The target is a nucleotidyltransferase family protein from Bacillaceae: MQKFVIERVANALNKEGIFWGIGGSHVLYKNGLGIQPNDIDLMIRIEDAKKAIDVMDRIAEEVPTERKAPFKTKSFKTYQMGSTSVDFMAGFALENDSGIYELILDQQSITYDHFHTPYTSLEDWFILYQLIPKKGEKADLIESYWKEYGVESPFLLERAFNQPLPERVKKRIHKCLSLKR

The starting nanobody, numbered sequentially along its chain: QVQLQESGGGLVQAGGSLRLSCAASGRTFSLVGMGWFRQAPGKEREFVAAVDFSSGTTYYADSVKGRFTISRDNAKNTVFLQMNSLKPEDTAVYYCAGEAEEEYGGSDGDDLYWGKGTQVTVSS

The two are predicted to dock like this:
């Protein structure tokens, strides 16, 4: 059911001109990495948050959301669509020892499929999964993929240096940028 | 593994009705839902409606909500799309789609089984 739910959400959000993308495990799954996810992550540009909430409130049922460290996301909601859980995150951000790291959503970080459904990048999720507790294995899957195929969008990794990151993350980005091209 | 067969398309005047059927065969026990997409000439294929087999929840594109109804046969392997108050803008090839839980790893984002499509033409 997740594919049909994704397409329903995309139909509603795209109609209103909202800038967004599918995030999290569905980005890995789309690229042949990991198992089929249990839920759907919607990454929303903060400027579109109000409009996007109005859309989601119309098509889905909001359920209680637990806020956990290190999330500094400006709008974090959870929706239920039938049997499918949908996480809504506008202005996605994570705290780390060096400061707050923000997901930048722009034309360079989004890829559309043939249904016109937008997906966020492996490059961004490689960084984000290193900052989310207990998600480092997902970053390892992305790195292993790049060892064979190379990094597709090196500039997305390069611009991450403009934001606060732990030294261990910065070193790992440099290592991935040195992989075969 | 899953085969989908559409029927019920045709020519109808604006304001009229049509009922599409989709019969699933093969490994149908793996299906978690079925739905409909449509494609007009020169446009991308778009979502129309779907039904979740576990919860019975139905979903509709905004353009068809209130006019179209998706339902499932008690035999569980056939879904229907009742299309009322048809408009010329509804003219398209309608594709049945099925989602199965046995999908392993990602593909190019095309994890659905597809029927061959049925033409619906709404004349003014």
């Amino acid at each position: 059911m997740q594919k049909f739910v994704i397409e329903r959400v995309a139909n509603a959000l795209n109609k209103e001109g909202i800038f967004w993308g599918i995030g999290g495990s569905h980005v890995l799954y789309k690229n042949g990495l990991g198992i089929q996810p249990n839920d759907i992550d919607l990454m929303i540009r903060i400027e579109d948050a109000k409009k996007a909430i109005d859309v989601m409130d119309r098509i889905a049922e909001e359920v209680p959301t637990e806020r956990k460290a290190p999330f500094k996301t400006k709008s974090f909601k959870t929706y239920q669509m039938g049997s499918t859980s949908v996480d809504f995150m506008a202005g996605f951000a994570l705290e780390n020892d060096s400061g707050i790291y923000e997901l930048i959503l722009d034309q360079q970080s989004i890829t559309y499929d043939h249904f016109h459904t937008p997906y966020t990048s492996l490059e961004d999720w490689f960084i984000l999964y290193q900052l989310i507790p207990k998600k480092g294995e997902k970053a390892d899957l992305i790195e292993s993929y790049w060892k064979e195929y190379g990094v597709e969008s090196p500039f997305l990794l390069e611009r991450a240096f403009n934001q606060p990151l732990p030294e261990r993350v910065k070193k790992r980005i440099h290592k991935c940028l040195s992989l075969k091209r | 593994q899953v085969q989908l067969q559409e029927s019920g398309g045709g020519l109808v005047q604006a304001g009229g009705s049509l009922r599409l059927s989709c019969a699933a065969s093969g490994r149908t026990f793996s299906l978690v839902g079925m739905g409909w997409f449509r494609q007009a000439p020169g446009k991308e294929r778009e979502f129309v409606a779907a039904v979740d087999f576990s919860s019975g929840t139905t979903y509709y594109a905004d353009s068809v909500k209130g006019r179209f109804t998706i339902s499932r046969d008690n035999a569980k392997n056939t879904v229907f799309l009742q299309m009322n108050s048809l408009k010329p803008e509804d003219t398209a090839v309608y594709y049945c789609a099925g989602e199965a839980e046995e999908e392993y790893g990602g593909s190019d984002g095309d994890d659905l089984y597809w029927g061959k499509g049925t033409q619906v033409t709404v004349s003014s």

All structures and binding outcomes described here came from computation, and none was measured experimentally.

The first mutant, Y59R/G109V, was predicted to bind far worse than the starting design, the initial reference. In CDR2, Tyr59 had packed against the target's Met1, Val5, Arg8 and Met81 and hydrogen-bonded to its backbone at Met81 and Gly82. In CDR3, the Gly109 backbone had bonded to target Lys3. The mutant could not be placed reliably. An arginine beside target Arg8 may have been repelled, but the substitutions were not tested separately.

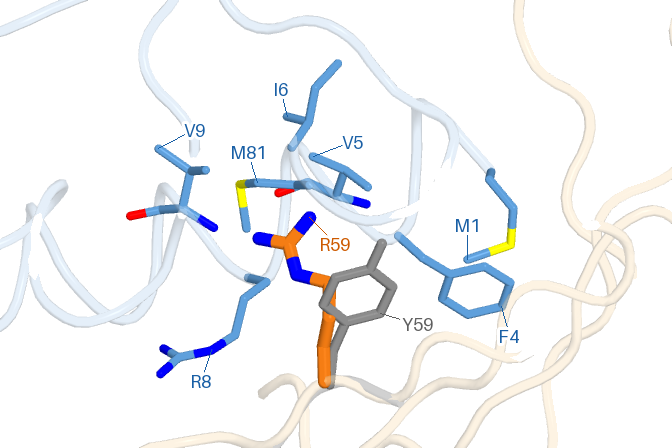
Y59R near target Met1, Val5, Arg8 and Met81, with the old side chain gray, the new one orange and target residues blue. The close-ups each come from a single predicted structure, whose polar contacts are dashed; only those that persist from model to model count as bonds in the text.

With G33I/G105M, predicted affinity fell sharply. Gly33 in CDR1 had grazed target Met1 and Phe4, while Gly105 in CDR3 lay at the edge of target Tyr29, Gly32 and Gly34. No dependable binding mode emerged. Either glycine may have provided clearance or flexibility that a larger residue could not.

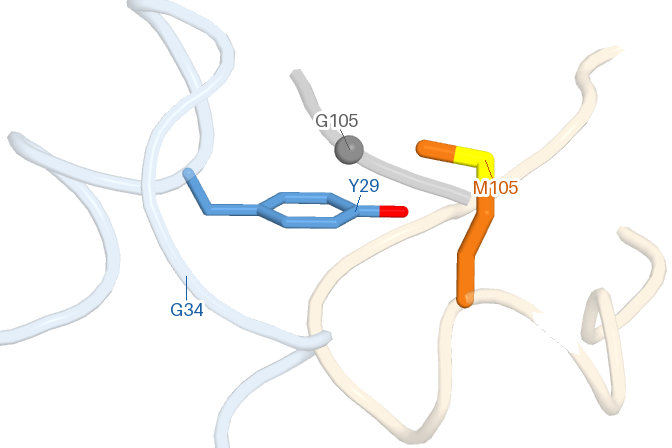
G105M beside target Tyr29 and Gly34.

A100K was predicted to be neutral and was not kept. Neither alanine nor lysine at this CDR3 position touched the target consistently. Elsewhere, the binder's Glu44, Phe47 and Glu103 gained contacts with target His116, Phe4 and Gln36, respectively, while Gly109 lost its bond to target Lys3, with no apparent net benefit.

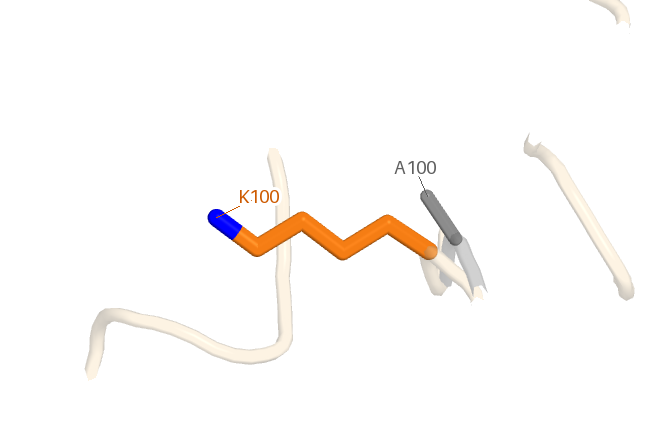
A100K, with no target residue close enough to be drawn.

The calculation strongly disfavored S107I/G109T. Ser107 in CDR3 had only brushed target Tyr29, Lys30 and Asn31, and Gly109 had made its backbone bond to target Lys3. The mutant's position on the target was uncertain. Both new residues branch close to the backbone, which may have restricted the loop's shape.

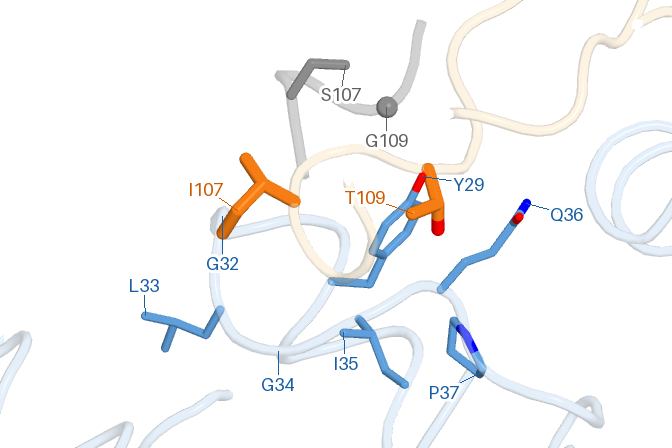
S107I/G109T near target Tyr29 and the stretch from Gly32 to Pro37.

G33Y/L112K was predicted to impair binding severely, and it yielded no trustworthy complex. Tyrosine added bulk where Gly33 had skimmed target Met1 and Phe4. Lysine replaced a CDR3 leucine that had rested on target Lys3 and Phe4. Crowding, or a positive charge next to Lys3, could each explain the result.

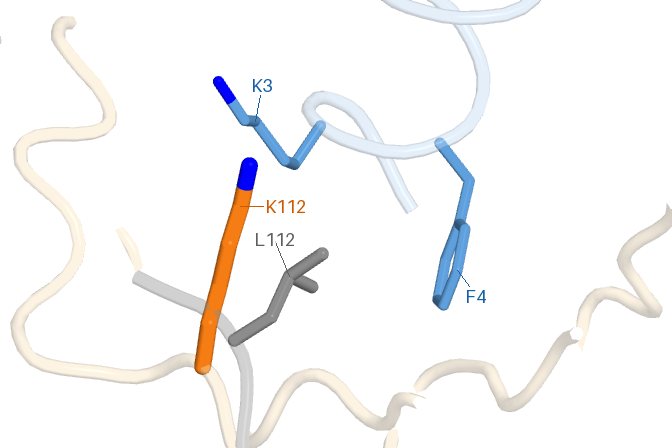
L112K beside target Lys3 and Phe4.

Predicted affinity fell with G105W. Glycine had lightly touched target Tyr29, Gly32 and Gly34, and tryptophan, for all its size, only skimmed Gly34 and Ile35. The binder's Gly109 also lost its bond to target Lys3, although that loss had been tolerated in A100K. The large ring seemingly found no pocket to fill.

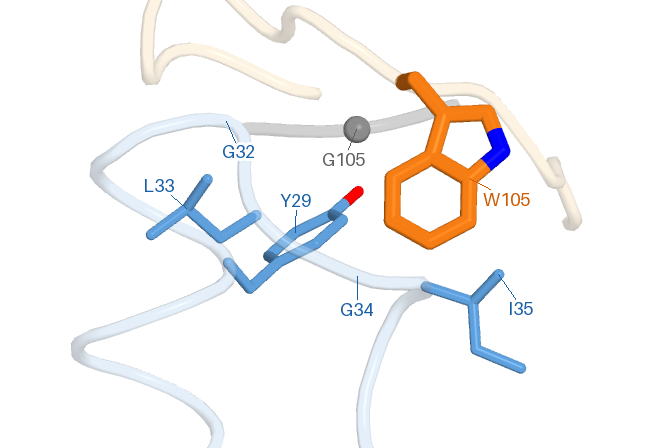
G105W near target Tyr29, Gly34 and Ile35.

A100K/E102P was predicted to improve binding and became the reference. Lys100 still made no steady contact, but Pro102 in CDR3 packed against target Gln36, whereas glutamate had formed no lasting interaction. The binder's Asp111 settled against target Tyr29 and its Phe47 against target Phe4, while the Gly109 bond to Lys3 disappeared. Since A100K alone had been neutral, proline was the likely source of the gain, perhaps by stiffening the loop in a useful shape.

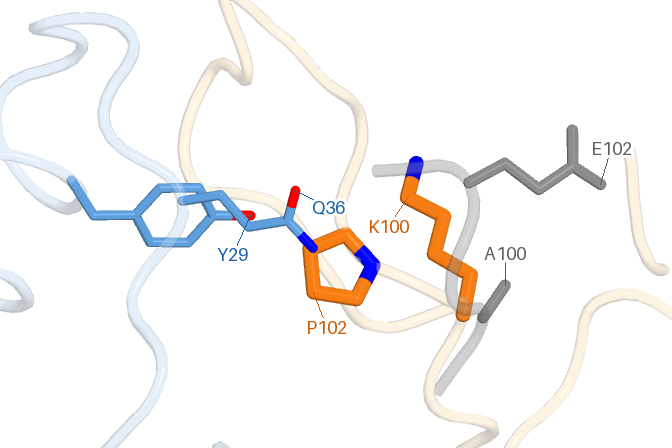
A100K/E102P with target Tyr29 and Gln36.

For Y59S/D111F, the prediction was much worse binding, with no well-defined placement. Serine was probably too short to reproduce Tyr59's packing and its bonds to the backbone of target Met81 and Gly82. Phenylalanine could not supply the side-chain hydrogen bonding available to Asp111, a CDR3 residue that had bonded to target Tyr29. Either loss could have mattered.

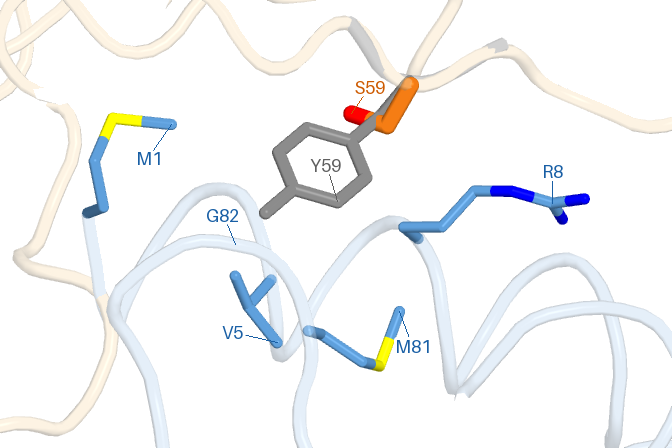
Y59S among target Met1, Val5, Arg8, Met81 and Gly82.

Y59I on its own was predicted to be strongly deleterious. Isoleucine packed against target Met1, Phe4 and Val5, but gave up tyrosine's contacts with Arg8 and Met81 and its hydrogen bonds. The binder's Val32, Arg45 and Asp52 also lost interactions, despite a new backbone bond between its Gly106 and target Gly34. Hydrophobicity alone thus appeared insufficient here: the site seemed to need tyrosine's long ring and hydroxyl, consistent with the earlier mutants carrying arginine or serine.

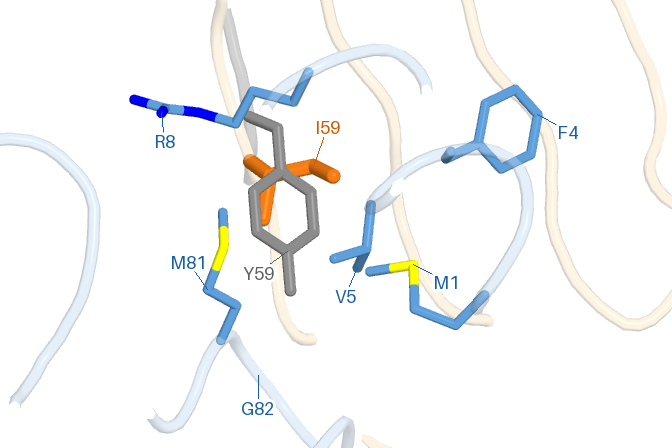
Y59I among target Met1, Phe4, Val5, Arg8, Met81 and Gly82.

With G109D, predicted affinity rose, and this mutant became the reference. Gly109 had by then only grazed target Tyr29, and aspartate merely brushed target His114. The clearer change came next door, where the binder's Asp108 formed a salt bridge with target Lys3 and packed against Tyr29 and Lys30. The benefit was therefore probably indirect, through a repositioned loop. It also showed that glycine was not required here, although the mutants containing valine or threonine had fared poorly.

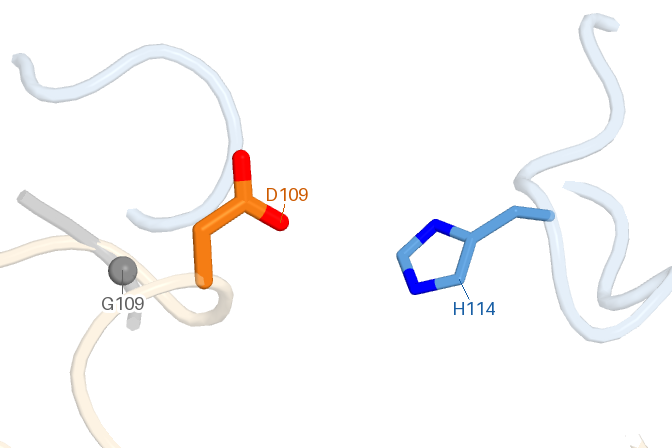
G109D beside target His114.

G35I was heavily disfavored by the calculation. Gly35, at the end of CDR1, had made only glancing contact with target Phe4, and the mutant had no credible docked arrangement. Isoleucine may have filled the space that Phe4 needed. A faint contact from glycine does not necessarily mean there is room for a side chain.

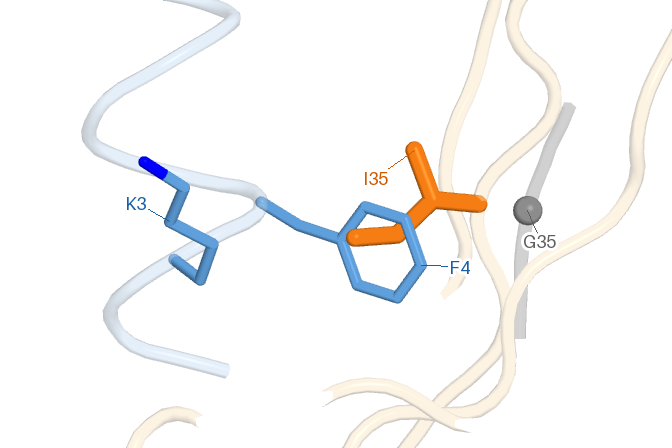
G35I next to target Lys3 and Phe4.

The S107E mutant was predicted to bind worse. Serine had lain lightly against target Tyr29, Lys30 and Gly32, whereas glutamate only grazed Lys30 and formed no salt bridge. The binder's Pro102 traded its packing on target Tyr29 and Pro37 and its backbone bond to Gln36 for packing on Gln36, suggesting that CDR3 had shifted.

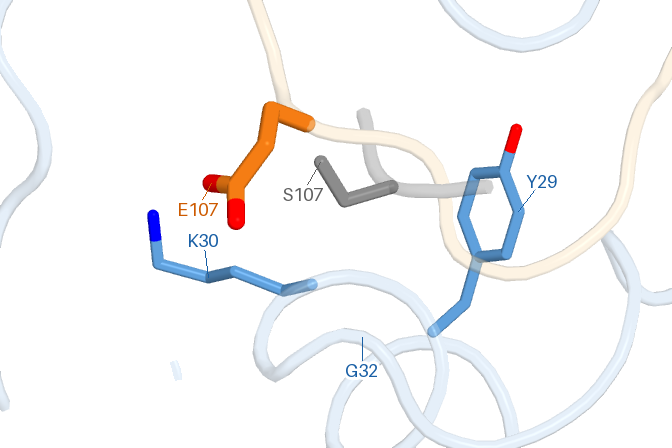
S107E near target Tyr29, Lys30 and Gly32.

S107Y caused a large drop in predicted affinity. Tyrosine packed against target Asn31 in place of serine's light contacts, and the binder's Pro102 again packed on target Gln36. However, Pro102 lost its backbone bond to Gln36 and its contact with Pro37, and the salt bridge from binder Asp108 to target Lys3 broke. As with glutamate, a larger residue seemed to unsettle its neighbors.

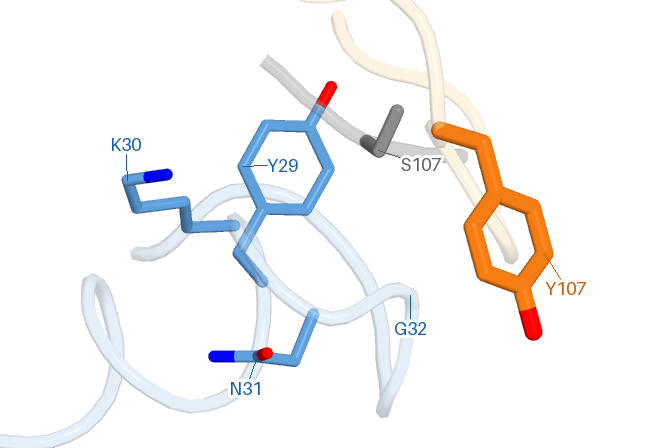
S107Y near target Tyr29, Lys30, Asn31 and Gly32.

D52N/Y104V was predicted to be highly deleterious. Asp52 in CDR2 had packed against target Met1 and hydrogen-bonded to Ser83, including its backbone, while Tyr104 in CDR3 had rested on target Gly34. The mutant could not be positioned with confidence. Losing the negative charge or the aromatic surface might have been responsible.

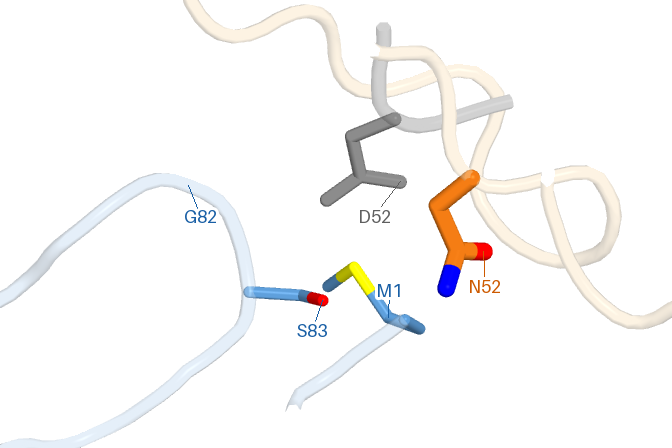
D52N with target Met1, Gly82 and Ser83.

D52E/S55R was predicted to bind better and became the reference. Glu52 retained aspartate's charge, its packing on target Met1 and its bonds to Ser83. Also in CDR2, Ser55 had simply touched target Gly82, whereas arginine hydrogen-bonded to the Gly82 backbone and packed against both Gly82 and Ser83. Arginine's reach offers a plausible explanation, though neither substitution was tested alone.

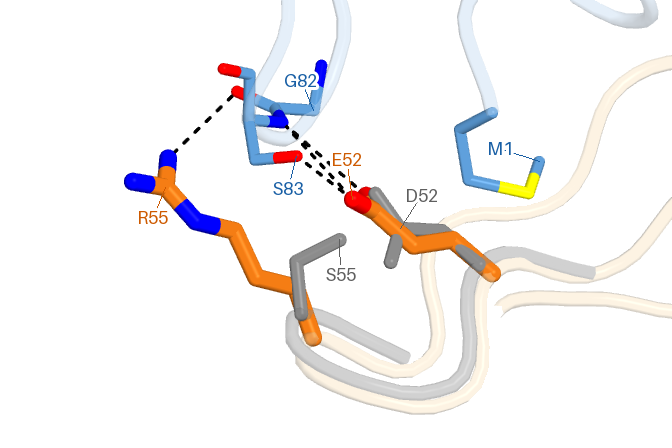
D52E/S55R with target Met1, Gly82 and Ser83.

The best design overall carried D52E/S55R/A100K/E102P/G109D. It had a confidently modelled interface and was predicted to bind far better than the starting nanobody.

Its sequence was: QVQLQESGGGLVQAGGSLRLSCAASGRTFSLVGMGWFRQAPGKEREFVAAVEFSRGTTYYADSVKGRFTISRDNAKNTVFLQMNSLKPEDTAVYYCAGEKEPEYGGSDDDDLYWGKGTQVTVSS

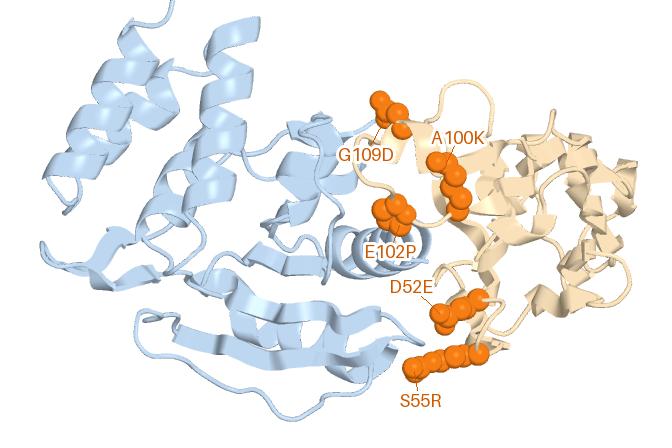
The final complex, with the target pale blue, the binder pale orange and the side chains that differ from the start shown as orange spheres.

The predictions favored a binder that enclosed the target's N-terminal helix. Binder Phe37, Phe47, Ala50, Ala97 and Leu112 provided a nonpolar surface for target Phe4, with Trp114 covering target Phe115 nearby. Acidic side chains supplied complementary polar contacts: Glu99 bonded to the backbone from target Met1 to Phe4, Asp62 paired with target Arg8 and Arg58, and Asp108 with target Lys3. Many of these positions were never varied, so their importance was inferred from the models.

In CDR2, the calculation favored tyrosine at 59, and an acid at 52 together with arginine at 55, to engage the target's Met81 to Ser83 segment. In CDR3, it favored proline at 102, a small serine at 107 and aspartate at 109, with Asp111 bonding to target Tyr29. The disfavored mutants suggested avoiding replacement of Tyr59, extra bulk at binder positions 35, 105 and 107, and, less certainly, bulk at 33 or positive charge facing target Lys3 and Arg8.